Side-chain replacements in a minibinder for a MarR family regulator

The target is a MarR family transcriptional regulator from Saccharopolyspora.

Target sequence: MKSSPSRDAASRKHHADAIDAFEAATRMLVGLATRSLAGETVTLPQFRLLAALADRGPLPSSRAAAALGLNASSVTRLGDRLELVGLLSRTREPYNRSVVTLALTTAGDELVHRVLASRRETLSRLLGKLDPREVDGAVKALWRLTKLAAADEALGDLVPYPHG

Starting binder sequence: SDELSGEESLINFLEDFINNADYPSYTVAEAFRVHPKAAEAMDDGDDLLDWLEDNDPSFYRDQMDLMRKADVDRDDFKKAFKKRKSR

In silico complex, binder last:
């Protein structure tokens, strides 16, 4: 027995609506990301490095590269710019000069918290208008999709979104 | 330990999404969404960006602003465009 054409059409419409919704949400999130940096002198990749240091504390440059999925030269270039503008500092370990540790300056820490607070305020206001069960359902669905994409061989180049 | 609220968990997910997004691919995808015929007709991302500047300058300005904030230069855009067209 095969699916009725009417039921197949309804299923395709539900998937198309969901894809449209995800695309609209993606545009909203990208807009939030860029707007939250409008008053700041850093780009999104530069902010990502600073945020990693705020979350994890000082890191050897090699561990920052691994955490961000970047090669060493990319982290060096981001670090050069950020150190020049006073948002992070780099120090060599006294007994292993090949190890360079990245750390936020006070200004870098303040920038990260200011941007994250702005993003969180906007998201919390929007999400606060939703029923808590809707929010819980969205969390489950998004994490499930991320895990399915990570496991799919054809989609293996998608970056997972680790959480928790 | 204390359980994170559904709202807090969702905010954390969305912040991780923003931090890990593939911005070069996103900028190309937006050009295909807004101008699908032009994007499909071009062989090179430079040609598409030049076409946008001439034919939809307001979108071009928004596109270049996004690319600048995401640290996507023209070479990054060209690579992402080529990757999309090869698939």
């Amino acid at each position: 027995m095969k699916s009725s054409p009417s039921r197949d059409a309804a299923s395709r419409k539900h998937h198309a609506d969901a894809i449209d919704a995800f695309e609209a949400a993606t545009r909203m999130l990208v807009g939030l990301a860029t707007r939250s940096l409008a008053g700041e002198t850093v780009t999104l990749p530069q902010f990502r490095l600073l945020a990693a240091l705020a979350d994890r504390g000082p890191l050897p440059s090699s561990r920052a590269a691994a955490a961000l999925g970047l090669n060493a030269s990319s982290v060096t270039r981001l670090g050069d710019r950020l150190e020049l503008v006073g948002l992070l500092s780099r120090t060599r370990e006294p007994y292993n000069r090949s190890v360079v540790t990245l750390a936020l300056t006070t200004a870098g820490d303040e920038l990260v918290h200011r941007v994250l607070a702005s993003r969180r305020e906007t998201l919390s206001r929007l999400l606060g208008k939703l029923d808590p069960r809707e929010v819980d359902g969205a969390v489950k669905a998004l994490w499930r999709l991320t895990k399915l994409a990570a496991a799919d061989e054809a989609l293996g180049d998608l970056v997972p979104y680790p959480h928790g | 330990s204390d359980e994170l609220s559904g709202e807090e968990s969702l905010i954390n997910f969305l912040e991780d999404f923003i931090n890990n997004a593939d911005y070069p691919s996103y900028t190309v995808a937006e050009a295909f969404r807004v101008h699908p015929k032009a994007a499909e007709a071009m062989d090179d991302g430079d040609d598409l960006l030049d076409w946008l500047e001439d034919n939809d300058p307001s979108f071009y300005r928004d596109q270049m602003d996004l690319m600048r904030k995401a640290d996507v230069d023209r070479d990054d855009f060209k690579k992402a465009f080529k990757k999309r067209k090869s698939r």

All structures are computed, and every statement about binding rests on a prediction of the interface rather than a measurement.

1. The first trial, Y26F, is predicted to leave binding about the same. Binder Y26, in helix 2, rests against target T26, R27 and V30, and phenylalanine keeps those contacts. This suggests that the ring does the work and the hydroxyl adds little. The starting design remains the template, the design on which the next trial is built.

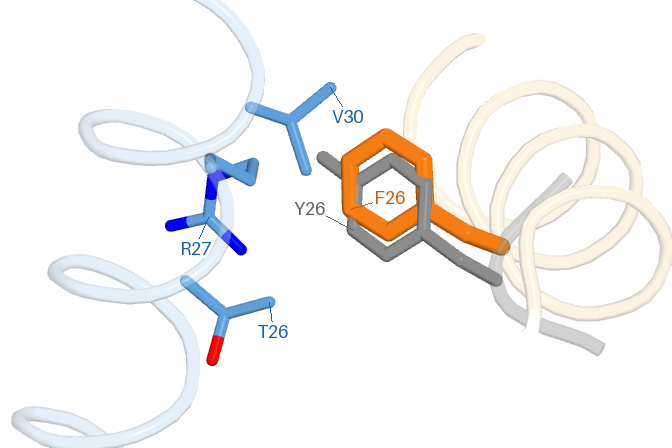
Y26F beside target T26, R27 and V30, with the old side chain gray, the new one orange and target residues blue. In every panel, a dashed line is a polar contact in that particular model; the discussion ignores those that don't recur across predictions.

2. With G6S, the modelled interaction gets much weaker. Binder G6, in helix 1, grazes target V135, D136 and V139, whereas serine grazes only D136 and V139. So small a shift hardly explains the loss, although there may be too little room here for even a short side chain. The template keeps glycine.

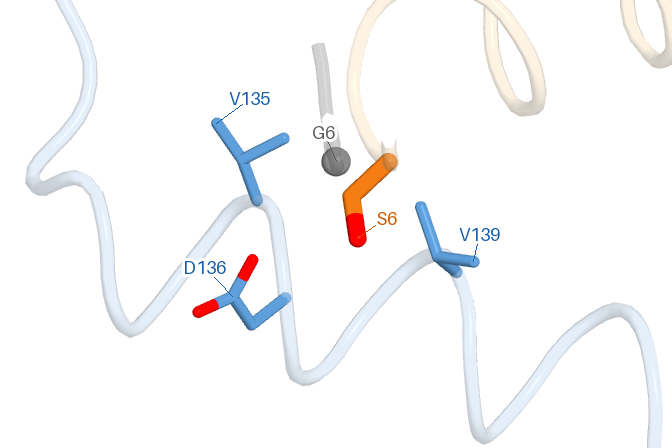
G6S with target V135, D136 and V139.

3. F13W+I18M+N20F is predicted to impair binding severely, and is discarded. In the template's first helix, F13 lies against target L142 and W143, I18 meets target L29 and A33, and N20 hydrogen-bonds to target R48. The variant cannot be placed reliably, so its new contacts are unknown. A larger ring, a more flexible chain and a lost hydrogen bond are all possible causes.

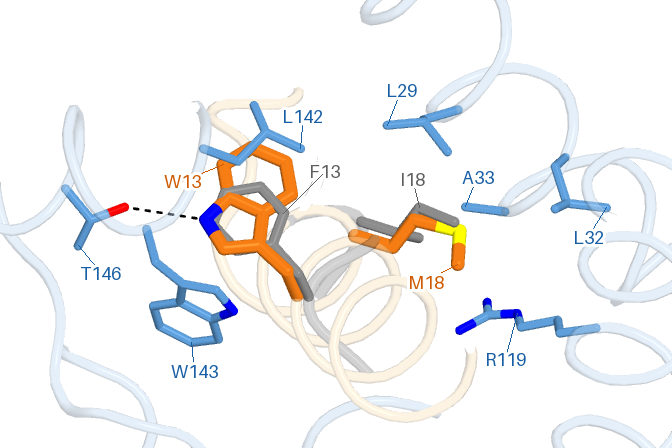
I18M and F13W with target residues including L29, A33, L142 and W143.

4. For S9M+E15I+N20L, the modelled interaction is again far weaker. Binder S9 sits against target V139, E15 brushes target L116, R119 and R120, and N20 bonds to target R48. No dependable arrangement emerges for the variant. Leucine's side chain cannot supply that hydrogen bond, a weakness shared with the phenylalanine of trial 3, but the other replacements may contribute too. The template stands.

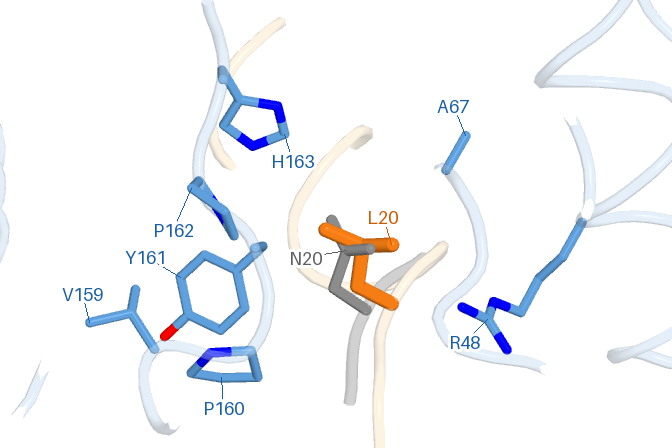
N20L with target residues including R48, P160 and Y161.

5. E15L+Y26F+D46G is predicted to improve binding, and all three replacements enter the template. Where binder E15 made only glancing contact, L15 settles against target R119, R120 and L123. Arginine has a hydrocarbon stretch below its charged tip, so it can offer leucine a nonpolar surface. F26 keeps the contacts of Y26, and position 46, in helix 4, stays clear of the target. L15 is the likeliest source of the gain, since Y26F alone was neutral, but its effect is not separated from that of G46.

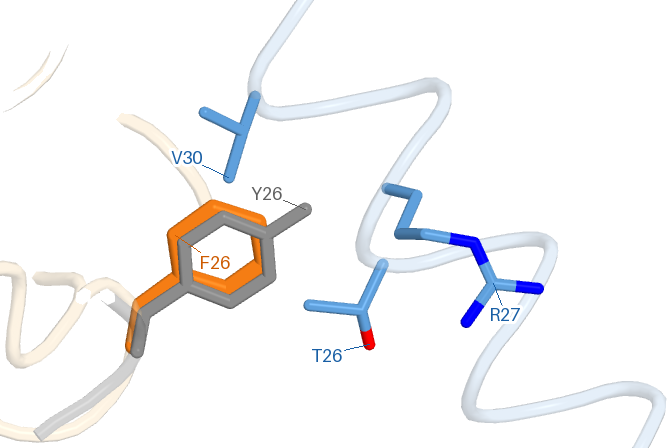
Y26F with target T26, R27 and V30.

6. The modelled interaction weakens sharply with F13I+E30Q+R68Q. In the template, F13 covers target L142 and W143, E30 lies against target R27, and R68 skims target T43. Isoleucine removes an aromatic face, and the glutamines remove charges, including one opposite to that of R27. The variant's placement is too uncertain to show which loss matters, and it is dropped.

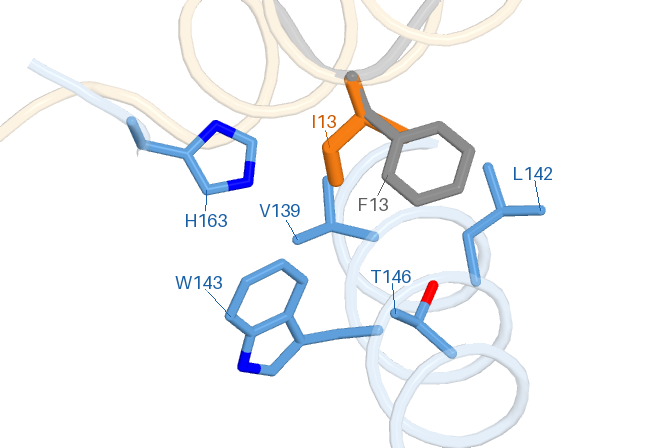
F13I with target residues including V139, L142 and W143.

7. M64E makes no appreciable difference to predicted binding. Position 64 lies in binder helix 5, and neither methionine nor glutamate holds a lasting contact with the target. That probably explains why a swap from nonpolar to charged is tolerated. The template retains M64.

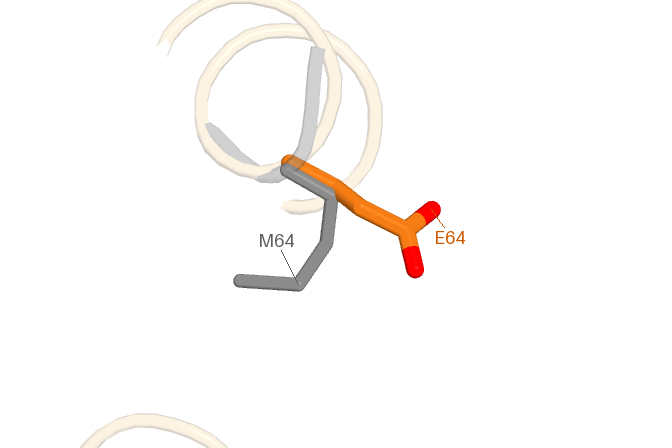
M64E, with no target residue near enough to draw.

8. L10V+Y23R+F26Y is predicted to impair binding greatly and is not kept. Binder L10 nestles among target L127, V135 and V139, Y23 meets target V30 and L44, and F26 meets target T26, R27 and V30. The variant has no trustworthy bound structure. Tyrosine at 26 was tolerated earlier, so suspicion falls on valine's shorter reach, on arginine's charge beside nonpolar residues, or on both.

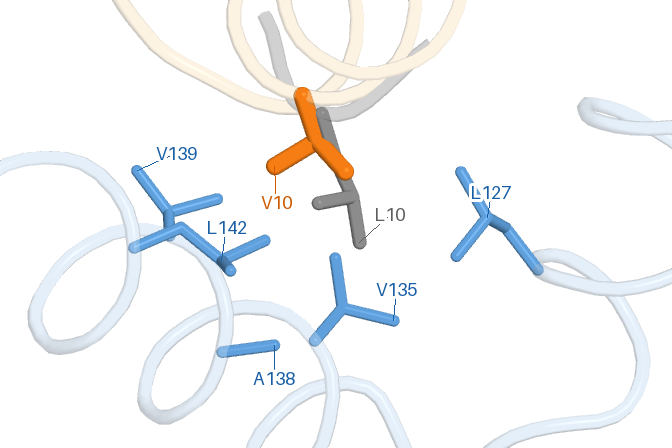
L10V with target residues including L127, V135 and V139.

9. R33Y makes the modelled interaction much weaker. Binder R33, in helix 2, touches target R27, bringing two positive charges close together. Tyrosine keeps the contact and removes the like-charge pairing, but elsewhere binder L10 loses target V135 and binder N20 loses its hydrogen bond to target R48. These distant losses suggest that the binder sits differently, so relieving an apparent repulsion can carry a wider cost. R33 stays.

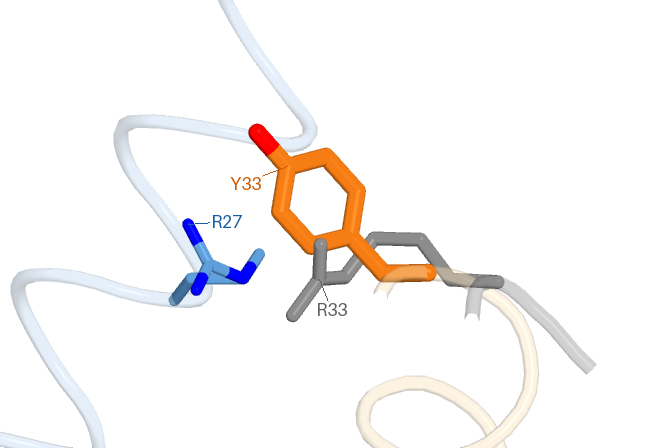
R33Y with target R27.

10. A large drop in predicted binding follows D16S+N20F+D71N. Binder D16 lightly touches target P160 and Y161, N20 bonds to target R48, and the loop residue D71 rests on target T43 and P45. The variant's contacts cannot be read with confidence. Once more a nonpolar residue at 20 accompanies a steep loss, which hints that the bond to R48 matters, though N20 is never replaced alone. The template is unchanged.

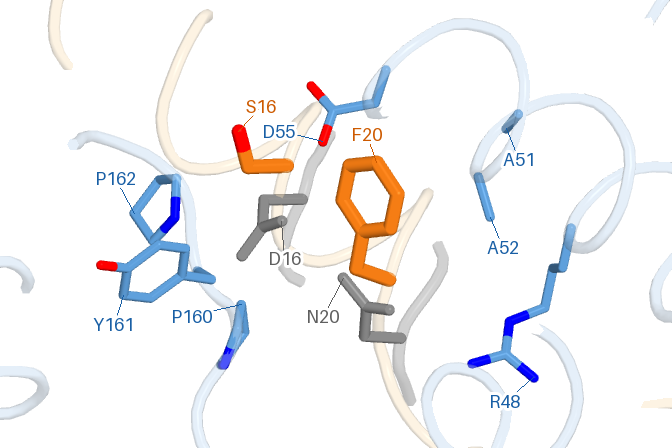
N20F and D16S with target residues including R48, P160 and Y161.

11. F17I is predicted to impair binding strongly. Binder F17, in helix 1, presses against target T26 and L29, whereas isoleucine loses T26 and only just reaches L29. Both side chains are hydrophobic, so the difference probably lies in size and shape: the ring spans a gap that the shorter, branched chain leaves open. F17 is retained.

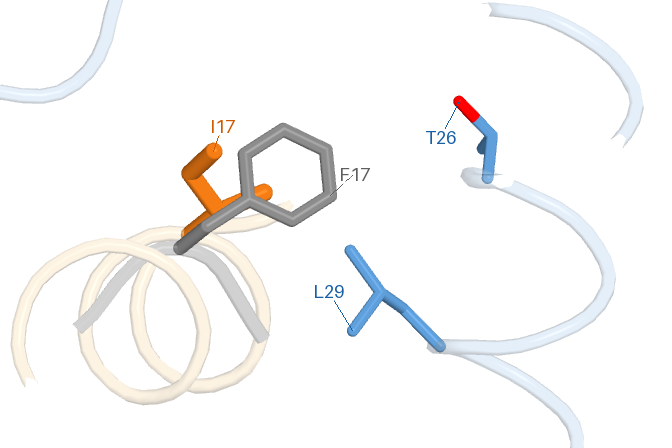
F17I with target T26 and L29.

12. With E3D+G46D+A70S, the modelled interaction gets far weaker, and the set is rejected. Binder positions 3 and 46 have no persistent target contact before or after, and S70 grazes target L44 and P45 just as A70 does. The contacts do not explain this result. Because the set reverses D46G, it leaves open an indirect contribution from glycine to the gain in trial 5.

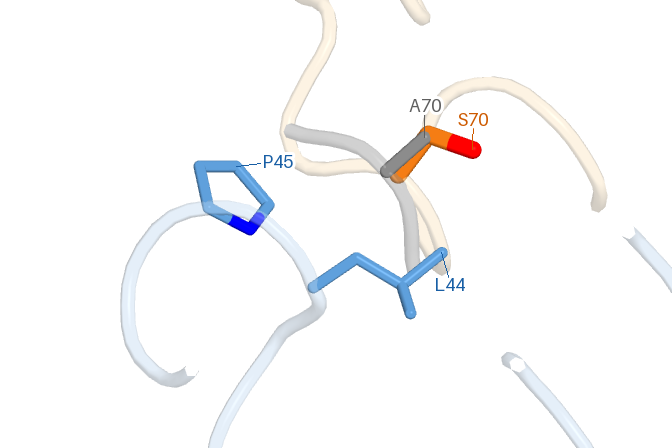
A70S with target L44 and P45.

13. Predicted binding is essentially unchanged by K83R. This position in binder helix 6 makes no sustained contact with the target as either lysine or arginine. The replacement also preserves the positive charge, so there is little for the interface to respond to. The template keeps K83.

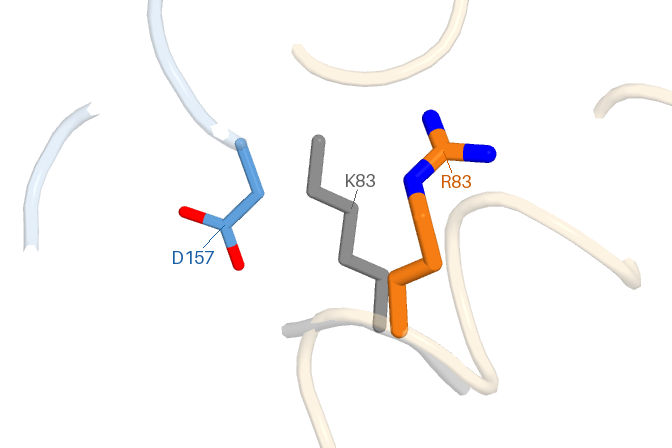
K83R with target D157.

14. I11F+F17M+R87G weakens the modelled interaction drastically and is set aside. Binder I11 fits among target R120, L123, S124 and L127, F17 meets target T26 and L29, and the terminal R87 has no regular partner on the target. No reliable complex is obtained. A ring at 11 may crowd its site, while losing the ring at 17 echoes trial 11, but this trial cannot separate the effects.

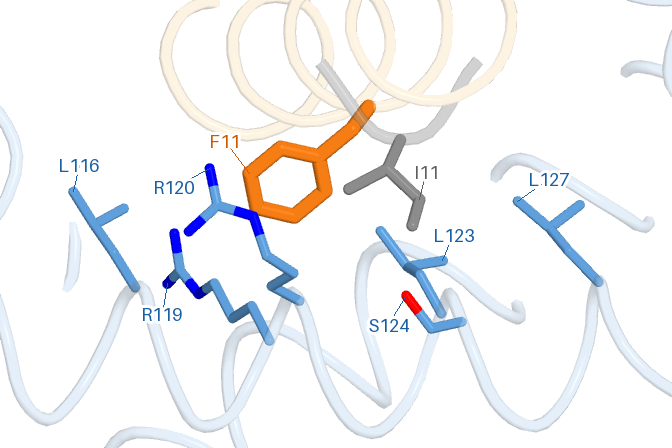
I11F with target residues including R120, L123, S124 and L127.

15. E30L is predicted to impair binding heavily. Binder E30 lies against target R27, and with leucine in its place the binder has no well-defined position on the target. The negative charge plausibly offsets target R27 and the nearby binder R33, a reading consistent with the loss in trial 6, which included E30Q. A leucine facing arginine is evidently not favored everywhere, and E30 stays.

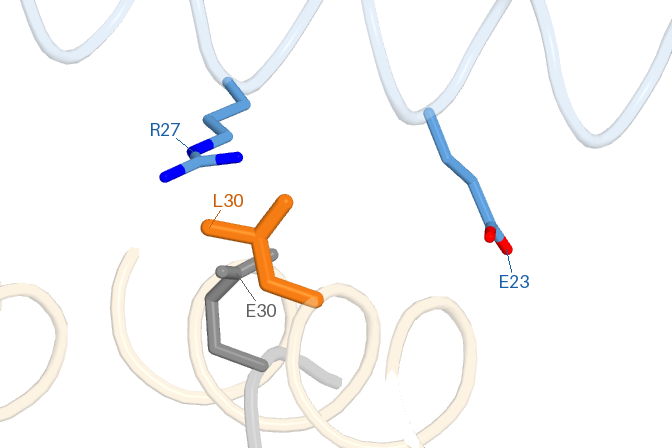
E30L with target E23 and R27.

16. The modelled interaction is much weaker for E7V+F26Y+K69M, so the template holds. Binder E7 hydrogen-bonds to target S124 and touches L127, while binder K69 rests on target T34 and forms a backbone-to-backbone hydrogen bond with L44. The variant's geometry is unresolved. Valine cannot reproduce the side-chain bond of E7, and methionine could keep the backbone bond but lacks lysine's charge. Given trial 1, F26Y is the least likely cause.

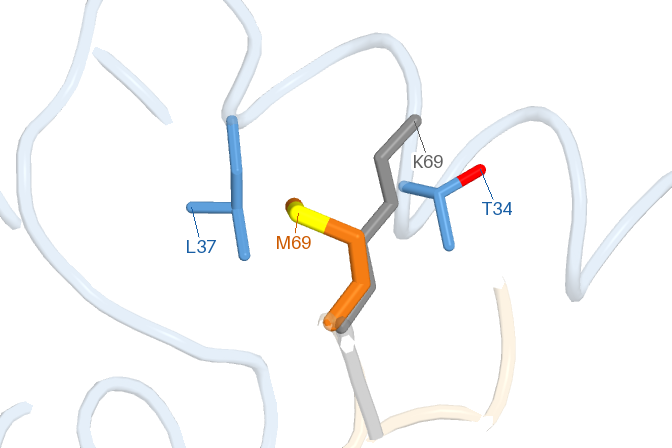
K69M with target T34 and L37.

17. A21I is predicted to improve binding and joins the template. Binder A21, in the loop between helices 1 and 2, has no stable target contact, whereas isoleucine reaches far enough to brush target V30. It may extend the nonpolar cover that binder Y23 and F26 already give this valine. The new contact is light, so it may be only part of the explanation.

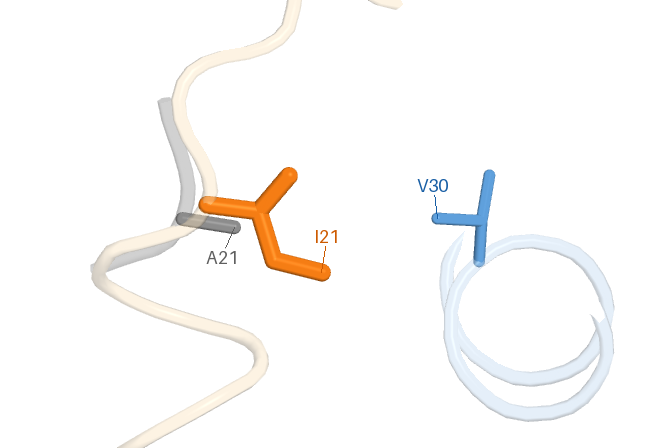
A21I with target V30.

18. M64E, now tested on the template carrying I21, leaves the modelled interaction about as strong as before. As in trial 7, neither side chain engages the target steadily, and the position appears indifferent to this swap in both backgrounds. Methionine remains.

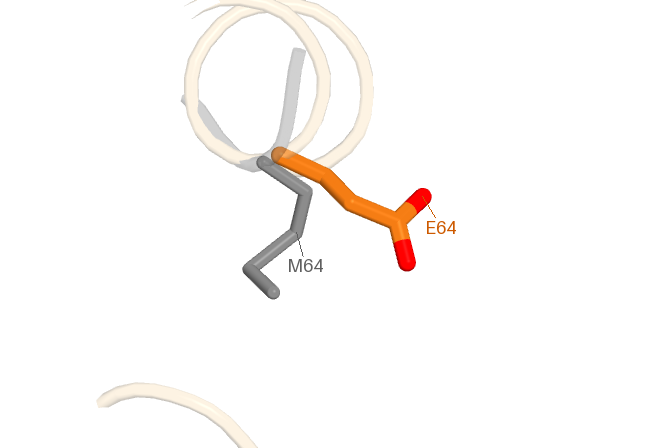
M64E, with no target residue close enough to be shown.

The best design is the template from trial 17, which carries E15L+A21I+Y26F+D46G. It is predicted to bind far better than the starting design, and its interface is modelled with confidence.

Final binder sequence: SDELSGEESLINFLLDFINNIDYPSFTVAEAFRVHPKAAEAMDDGGDLLDWLEDNDPSFYRDQMDLMRKADVDRDDFKKAFKKRKSR

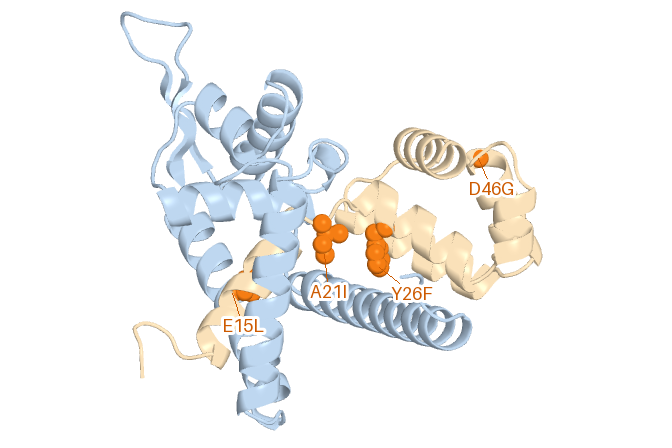
The final complex, with the target pale blue, the binder pale orange and side chains that differ from the start as orange spheres.

For this target, the predictions favor a closely fitted nonpolar face on binder helix 1. L10 and I11 meet the region around target L127, F13 covers target L142 and W143, and L14 and I18 meet target L29. An aromatic ring is favored at binder position 17, which faces target F22, T26 and L29 in the final model. The gains come with leucine at 15, against target R119, R120 and L123, and isoleucine at 21, near target V30. That valine also receives binder Y23, L66 and the ring at 26, where phenylalanine and tyrosine serve about equally.

Around this face, the predictions favor keeping polar partners. Binder E7 bonds to target S124, N12 to R120, N20 and the backbone of N19 to R48, D71 to T43, and the backbone of K69 to L44. Support for these individually is limited, since none was replaced alone. Beside target R27, the favored binder residues are an acidic E30 and, despite its like charge, R33.

The clearest replacements to avoid, each predicted to be very costly by itself, are serine at binder position 6, isoleucine at 17, leucine at 30 and tyrosine at 33. Positions 64 and 83 tolerate the swaps tried but offer no predicted gain. Overall, the models favor adding nonpolar contact where the binder falls just short of the target, while preserving the rings, charges and hydrogen bonds already in place.